# Side-chain edits in a minibinder against an Anopheles RNA methyltransferase

The target is an RNA methyltransferase from Anopheles.

Target sequence: MGESNEQVKHGNYHNYYKFRAEDSIRADILAQHLAALWRSCEPPAGAIHLLDVGCNSGQFTAKVRQIVQQVSKGTPAVCAVGLDIDQELCERGSAEFPDIEFISGNLLEITDREEVKPMDDPIERCMKARNINQFDVICCFSVLMYVHLNGGDAGLRRVLDYLCSKGKFLIIELQSWQKYRDQVRRLKRDAGETYPQYTGLQWRGNGGALEGCITSYVQSNGMELVAESAEKTEFDRQLIFFKNKRTI

Starting binder sequence: SKEEEEKVVKELREILKELQDMIEKFYAEGLGEEEYEDVMSAAKEAAMYFEYHKDLVKDPKLRARVDRLLKEAEEAHKAYMKKVAEEKARN

Here is the predicted structure of the unmutated complex.
């Protein structure tokens, strides 16, 4: 077998089936929209803090950091944090990008606690060490499907609540419902397993129905949809930009 | 490597079997929209996987099977588009 069952289940392919994309289209879309959105905003007084959810080994995290630095007025420091469930990928990221902090963690587990102990949340510890209450930008690129398949509708809502509470801007790239069906098939083929939550998902459907459920929920969570890219990334997906209405 | 070739061939055969089964289901279930989308997605996966690994896929029978199943997926597409056009014309 090529990939481990956990790698397939969470979409952390290390090898051969991963089609290499240069990410140049995604990077261009991101730069264009951030530049436009920030043209009318005051520059931040201090450093810009960035969280990349599902960062893999950090190659695109580093590109996002570079883009944010390029489009920001003045020369603020850009402090990037990458989060990925795969410890080995985080270790590779730390070795290659020592100026970026990589955290191994599972947002479904982090958000599933009945009692909140901030010291047990590695993202909260990171935020406290940096003396911040919010990230300026949170990115979720092609990662929320795995959260949704593993945690069900309820798990996805918990993670979205968490992310909306922690970011001034939230930028997402959503997988289509067909990609969910493909992933369920792939998990069964490659690992002989299923996603127990899949058949019960209420947020579902082709033709934009799934995407609509997710984007409507994000907006109900104090976020304003401020842009959707007209162009699609190398993964045939739009980037969707949200701004938090709640100022801190 | 020889082990890499064996692994790629095994996975390609599994991908092609899934595509074949989906095409059969599409016709058996009356050219449904969901089955159509499955066929098109599985065909894209097969084509991309084969293109990425084609130097490791040396068996001419396997290469011919890729071509045949992708052509069958194309025929399924044509059949679906005809069905959709006929349904639209009734409105």
């Amino acid at each position: 077998m090529g990939e481990s069952n956990e790698q397939v289940k969470h979409g952390n392919y290390h090898n051969y089936y991963k089609f290499r994309a240069e990410d140049s289209i995604r990077a261009d879309i991101l730069a264009q929209h951030l530049a436009a959105l920030w043209r009318s905003c005051e520059p931040p007084a201090g450093a810009i803090h960035l969280l990349d959810v599902g960062c893999n080994s950090g190659q695109f995290t580093a590109k996002v950091r570079q883009i944010v630095q390029q489009v920001s007025k003045g020369t603020p420091a850009v402090c990037a944090v990458g989060l990925d469930i795969d410890q080995e990928l985080c270790e590779r990221g730390s070795a290659e990008f020592p100026d970026i902090e990589f955290i191994s963690g599972n947002l479904l587990e982090i958000t599933d606690r009945e009692e909140v102990k901030p010291m047990d949340d590695p993202i909260e510890r990171c935020m406290k060490a940096r003396n911040i209450n919010q990230f300026d930008v949170i990115c979720c690129f092609s990662v929320l499907m795995y959260v949704h398949l593993n945690g069900g509708d309820a798990g996805l809502r918990r993670v979205l609540d968490y992310l909306c509470s922690k970011g001034k801007f939230l930028i997402i790239e959503l997988q289509s419902w067909q990609k969910y069906r493909d992933q369920v098939r792939r998990l069964k083929r490659d690992a002989g397993e299923t996603y127990p939550q899949y058949t019960g998902l209420q947020w579902r459907g082709n033709g934009g129905a799934l995407e609509g459920c997710i984007t409507s929920y994000v907006q109900s969570n104090g976020m304003e949809l401020v842009a959707e890219s007209a162009e699609k990334t190398e993964f045939d997906r739009q980037l969707i930009f949200f701004k938090n209405k709640r100022t801190i | 490597s020889k082990e890499e070739e064996e692994k790629v061939v095994k996975e390609l055969r599994e991908i092609l079997k899934e595509l074949q089964d989906m095409i059969e289901k599409f016709y058996a279930e009356g050219l449904g929209e969901e089955e159509y989308e499955d066929v098109m997605s599985a065909a894209k996966e097969a084509a991309m996987y084969f293109e990425y690994h084609k130097d490791l896929v040396k068996d001419p029978k396997l290469r011919a099977r890729v071509d045949r199943l992708l052509k069958e997926a194309e025929e399924a597409h044509k059949a679906y588009m005809k069905k959709v056009a006929e349904e639209k014309a009734r409105n």

All structures and binding outcomes here are predictions, with no measurements behind them.

## Asp38Leu + Tyr49Val

Asp38Leu + Tyr49Val is computed to be strongly unfavorable. In the starting binder, Asp38 hydrogen-bonds to target Gln178 and forms a salt bridge with target Arg181, while Tyr49 rests against target Tyr17. The variant has no reliable pose, and either edit could be responsible. The starting design remains the parent, which is replaced only when a variant outranks it.

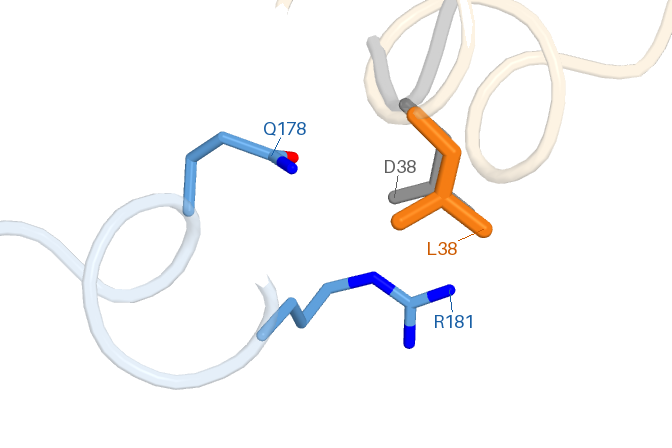
Asp38Leu is overlaid on the parent's pose, with the old side chain gray, the new one orange, and target Gln178 and Arg181 blue. Only one of the repeated predictions is pictured each time, with dashes for its possible hydrogen bonds; the description keeps to bonds found in a majority of the models.

## Glu18Tyr + Tyr52Ala

With Glu18Tyr + Tyr52Ala, computed binding goes down sharply. The parent's Glu18 forms salt bridges with target Arg185 and Arg189, and its Tyr52 lies against target Phe19. The edits remove both a charge and an aromatic surface, and the binder's placement becomes uncertain.

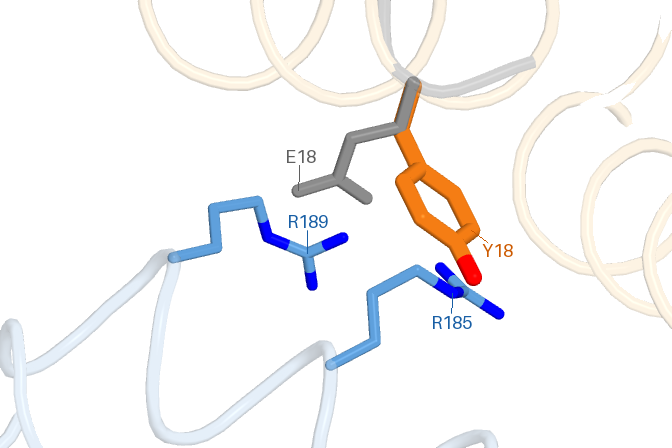
Glu18Tyr is overlaid on the parent's pose beside target Arg185 and Arg189.

## Glu37Leu

Glu37Leu is far inferior by the score. Binder Glu37 only grazes target Gln178 and Asn206, so its contacts do not explain why the variant lacks a dependable pose.

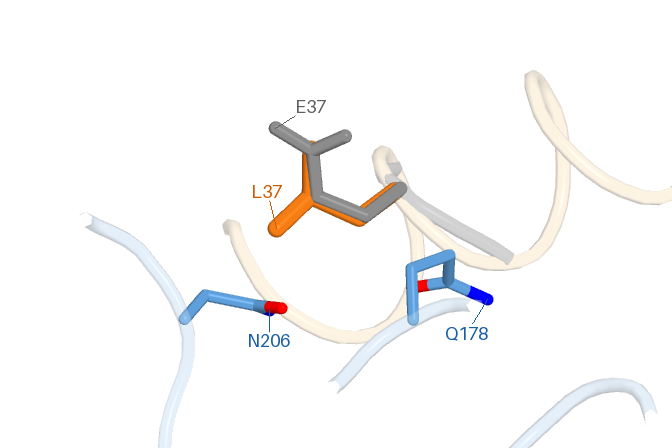
Glu37Leu appears in the parent's pose near target Gln178 and Asn206.

## Lys7Trp + Glu45Tyr

Lys7Trp + Glu45Tyr is computed to be highly unfavorable, with no settled pose. Binder Lys7 hardly reaches target Met1 and Gly2, whereas binder Glu45 pairs with target Arg185 and Arg189. Losing those salt bridges is a plausible cause, although the edits are not tested separately.

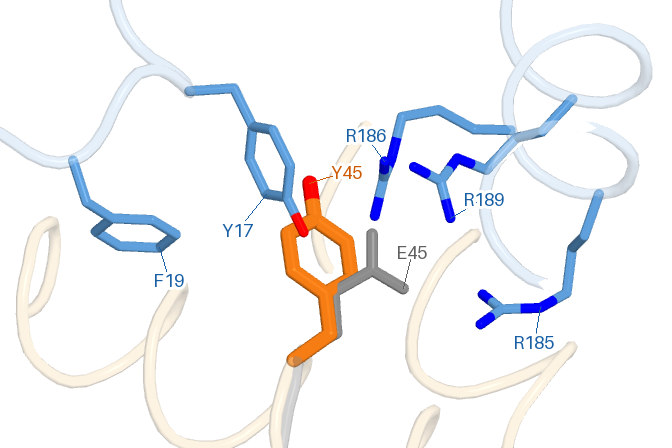
Glu45Tyr is superimposed on the parent's pose with target Tyr17, Phe19, Arg185, Arg186 and Arg189.

## Glu14Ile + Glu34Thr

Glu14Ile + Glu34Thr sends computed binding far down. Binder Glu14 lies against target Arg189, close to the like charge of target Asp190, and binder Glu34 forms a salt bridge with target Arg181. Losing that bridge may outweigh any relief of repulsion, but the variant's pose is too uncertain to tell.

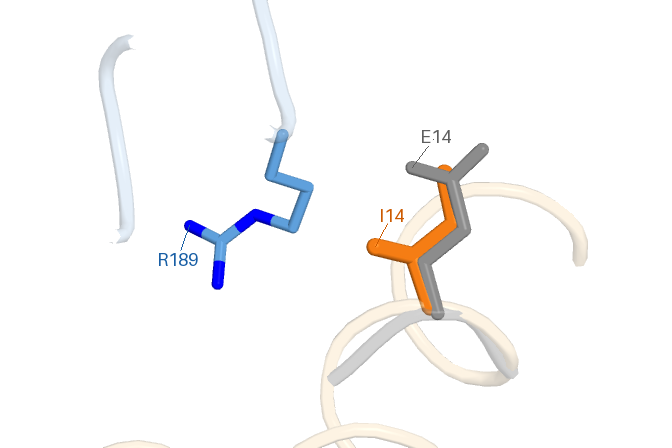
Glu14Ile appears in the parent's pose next to target Arg189.

## His53Phe

His53Phe is superior by the score and becomes the parent. On the binder's second helix, His53 has no steady partner, whereas Phe53 packs against target Phe19. The more hydrophobic ring probably suits this aromatic patch better.

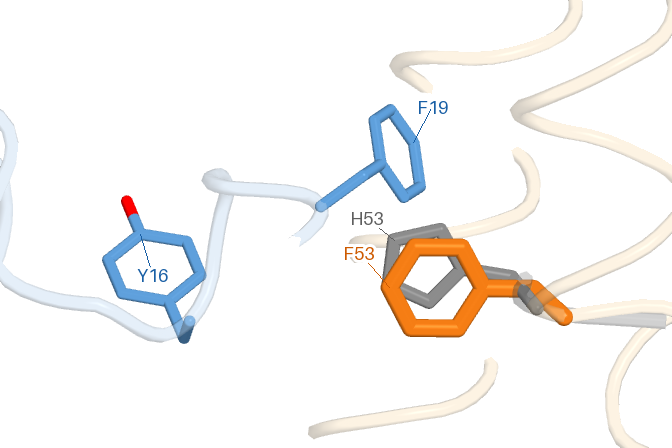
His53Phe is shown with target Tyr16 and Phe19.

## Glu18Asn

Glu18Asn is computed to be very unfavorable, leaving no trustworthy pose. Asparagine is neutral and shorter than the binder's glutamate, which both packs and pairs with target Arg185 and Arg189. This single edit suggests that charge, reach or both matter here.

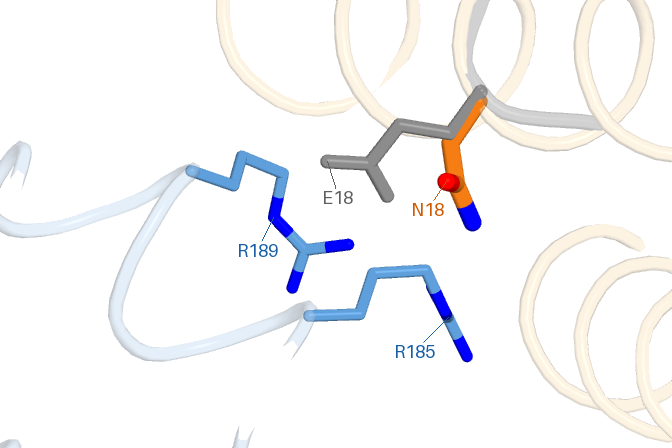
Glu18Asn is overlaid on the parent's pose with target Arg185 and Arg189.

## Glu14Ala + Glu37Gly

With Glu14Ala + Glu37Gly, computed binding goes up, and both edits carry forward. On the binder's first helix, Ala14 still touches target Arg189 but places no acid beside target Asp190. On the second, Gly37 only brushes target Gln178. Elsewhere, binder Glu11 is no longer near target Asp190, although binder Asp38 now approaches target Asp182. Reduced repulsion around Asp190 is a reasonable inference, but neither edit can be credited alone.

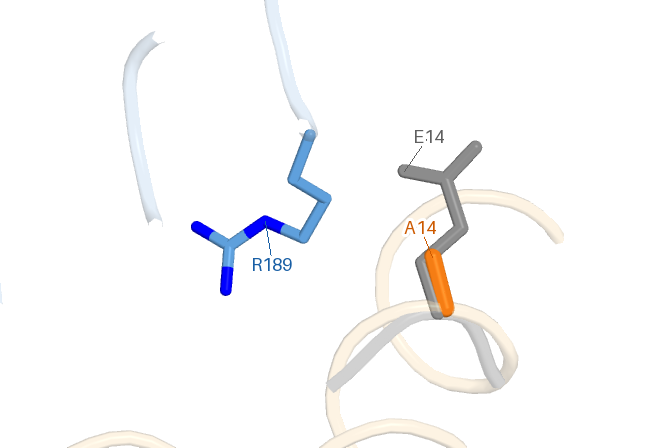
Glu14Ala is shown beside target Arg189.

## Glu34Gln + Tyr49Phe

Glu34Gln + Tyr49Phe is inferior by the score. Binder Gln34 still lies against target Arg181, but a hydrogen bond replaces the salt bridge. The ring at binder position 49 moves from target Tyr17 to Tyr16, and binder Glu11 pairs with target Arg189 while nearing Asp190 again. The lost charge pair and the displaced ring may each contribute.

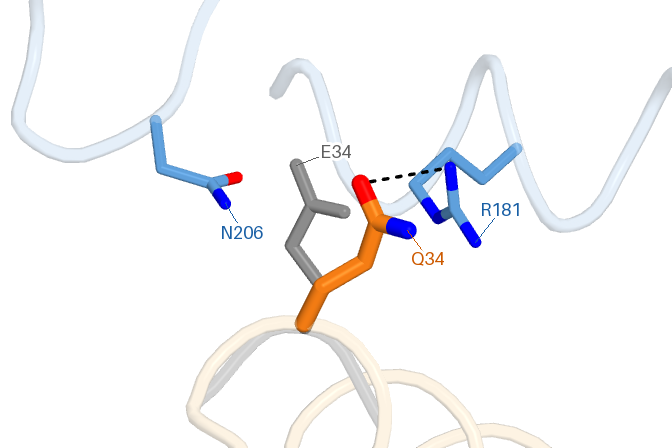
Glu34Gln is shown with target Arg181 and Asn206.

## Glu18Gln + Asp38Ser

For Glu18Gln + Asp38Ser, computed binding goes down steeply, and the binder cannot be placed reliably. The parent's two acids engage target Arg181, Arg185 and Arg189 between them, so neutralizing both probably weakens the hold of both helices.

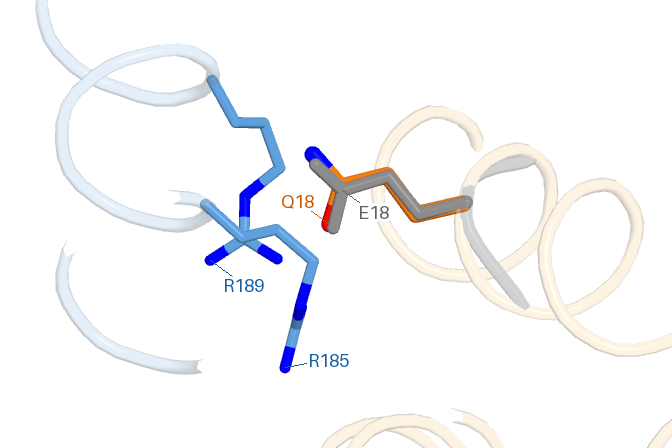
Glu18Gln appears in the parent's pose with target Arg185 and Arg189.

## Gly37Thr + Tyr52Gln

Gly37Thr + Tyr52Gln is computed to be unfavorable. Binder Thr37 gains a hydrogen bond to target Gln178. Binder Gln52 makes another to target Tyr17, against which this parent's Tyr52 packs. The new polar contacts may fail to repay the lost aromatic packing, or position 37 may tolerate added bulk poorly.

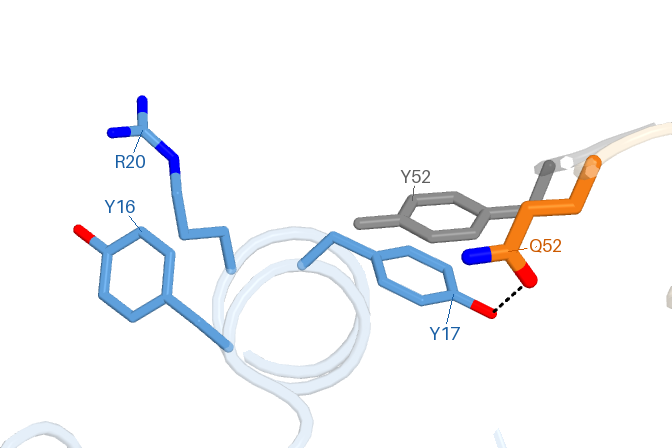
Tyr52Gln is shown with target Tyr16, Tyr17 and Arg20.

## Ala14Ser + Glu18Gln

Ala14Ser + Glu18Gln is inferior to the parent by the score. Binder Ser14 retains the contact with target Arg189. Binder Gln18 still packs against target Arg185 and Arg189, but offers hydrogen bonds in place of salt bridges. Since reach is preserved, the result suggests a role for charge, though the serine may share the cost.

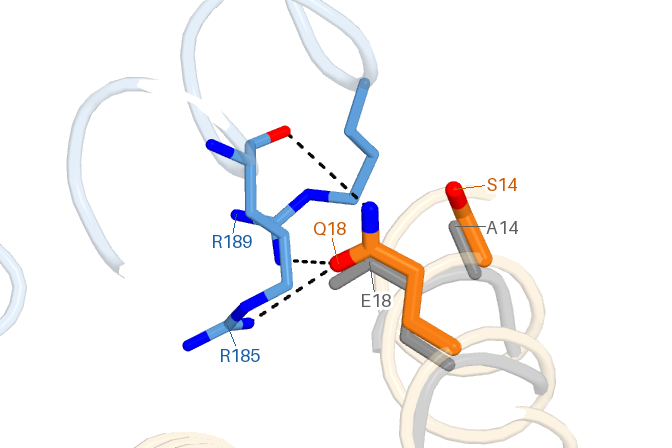
Ala14Ser + Glu18Gln is shown with target Arg185 and Arg189.

## Ile15Gln + Glu34Trp

Ile15Gln + Glu34Trp is computed to be markedly unfavorable, and its pose is unresolved. The parent's Ile15 has only marginal contact with target Arg189, while its Glu34 pairs with target Arg181. Tryptophan cannot supply that charge, and a polar residue at position 15 might also disturb the binder's own packing.

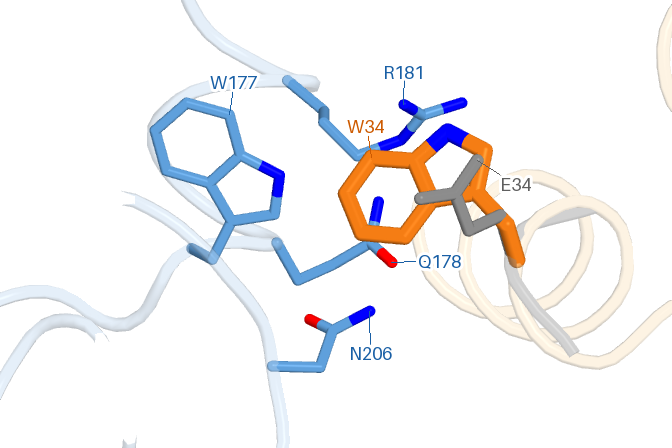
Glu34Trp is superimposed on the parent's pose with target Trp177, Gln178, Arg181 and Asn206.

## Glu11Lys + Met22Leu

Glu11Lys + Met22Leu is computed to be favorable and becomes the parent. Binder Glu11 has no steady contact, whereas Lys11 forms salt bridges with target Glu3 and Asp190, despite the nearby positive charge of target Arg189. Binder Leu22 rests on target Arg185, as methionine does. The pose shifts, and binder Glu45 loses its bridge to that arginine. Better charge matching may explain the gain, but its share cannot be separated from leucine's.

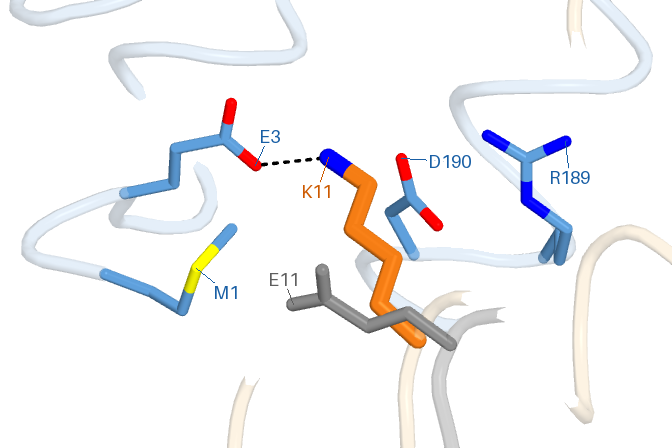
Glu11Lys is shown with target Met1, Glu3, Arg189 and Asp190.

## Leu22Tyr + Glu34Asp

With Leu22Tyr + Glu34Asp, computed binding goes down. Binder Tyr22 keeps the contact with target Arg185. Binder Asp34 still touches target Arg181 but loses the salt bridge, hydrogen-bonding to target Asn206 instead. Binder Ser41 and Glu45 regain contacts with target Gln178 and Arg185, respectively, without rescuing the variant. The shorter acid may lack the necessary reach, although tyrosine's bulk could also matter.

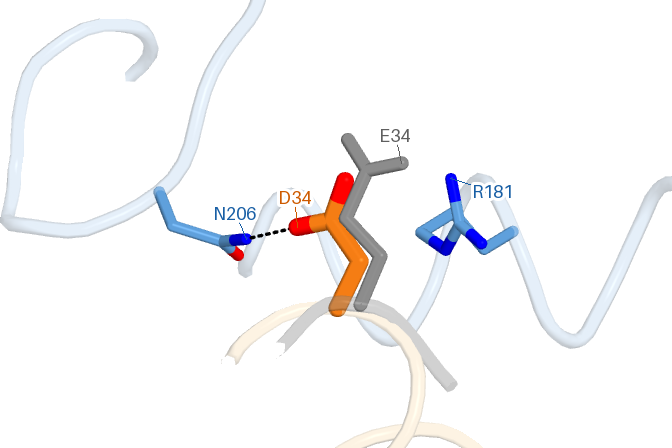
Glu34Asp is shown with target Arg181 and Asn206.

## Lys11His + Ser41Tyr

Lys11His + Ser41Tyr leaves computed binding essentially unchanged, so the parent stays. Binder His11 gives up lysine's salt bridges, packing against target Tyr16 and Asp190 and hydrogen-bonding to the latter. Binder Tyr41 trades serine's hydrogen bond to target Asp182 for packing against target Gln178, Lys179 and Asp182. Other contacts appear, including binder Lys44 against target Phe235, but gains and losses seem to cancel.

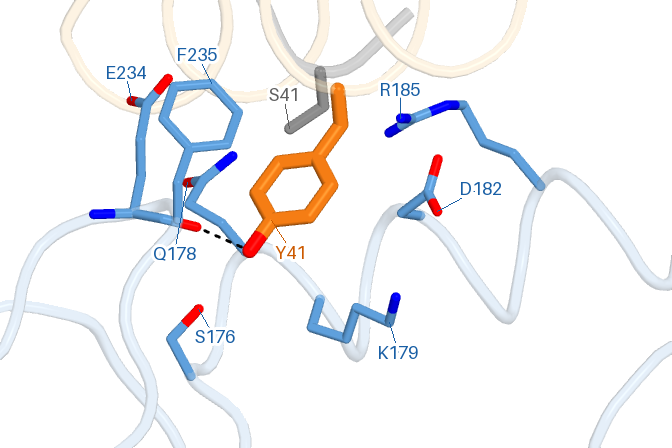
Ser41Tyr is shown with target Ser176, Gln178, Lys179, Asp182, Arg185, Glu234 and Phe235.

## Glu18Lys + Ala42Asp

Glu18Lys + Ala42Asp is greatly inferior by the score and yields no credible pose. Lysine puts a positive charge where the binder's glutamate pairs with target Arg185 and Arg189, probably causing repulsion. Binder Ala42 only skims target Arg185, and the effect of aspartate there is unclear.

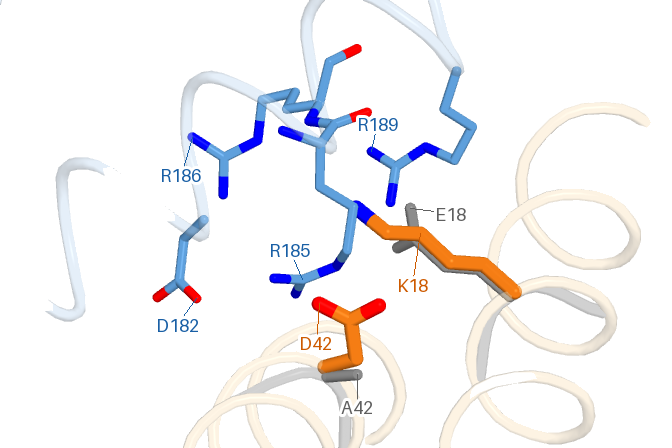
Glu18Lys + Ala42Asp is overlaid on the parent's pose with target Asp182, Arg185, Arg186 and Arg189.

## Glu11Lys + Glu14Ala + Met22Leu + Glu37Gly + His53Phe

The best design in the series carries these five edits. It is far superior to the starting binder by the score, and its interface is predicted with confidence.

Final binder sequence: SKEEEEKVVKKLRAILKELQDLIEKFYAEGLGEEEYGDVMSAAKEAAMYFEYFKDLVKDPKLRARVDRLLKEAEEAHKAYMKKVAEEKARN

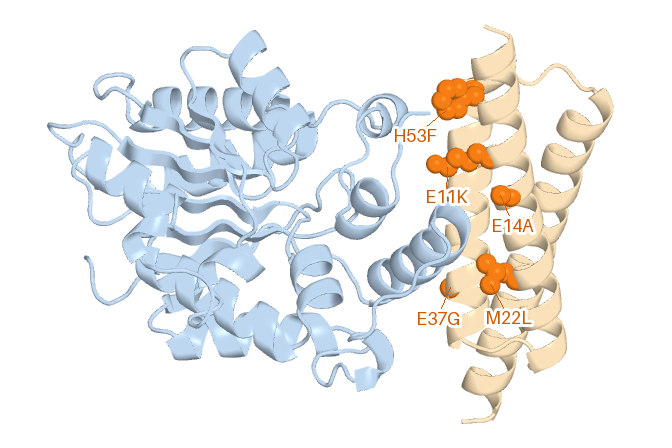
The final complex shows the target in pale blue and the binder in pale orange, with side chains that differ from the start as orange spheres.

The predictions favor acidic binder residues facing the target's helical arginines: Glu18 against Arg185 and Arg189, Glu34 against Arg181, Asp38 against Arg181 and Arg185, and Glu45 against Arg189. The evidence is most direct for Glu18, since the other three are changed only in pairs of edits.

Near target Asp190, the favored binder drops its acids for lysine at position 11 and alanine at 14. Its Leu22 supplies nonpolar packing on target Arg185, and its Ser41 hydrogen-bonds to target Asp182, although His11 with Tyr41 serves about as well. Aromatic rings are favored at binder positions 52 and 53, where Tyr52 meets target Lys18 and Phe19, and Phe53 also meets Phe19.

The predictions argue against neutralizing, shortening or reversing the arginine-facing acids, removing the ring at binder position 52, or placing leucine at 37, where the best design has glycine.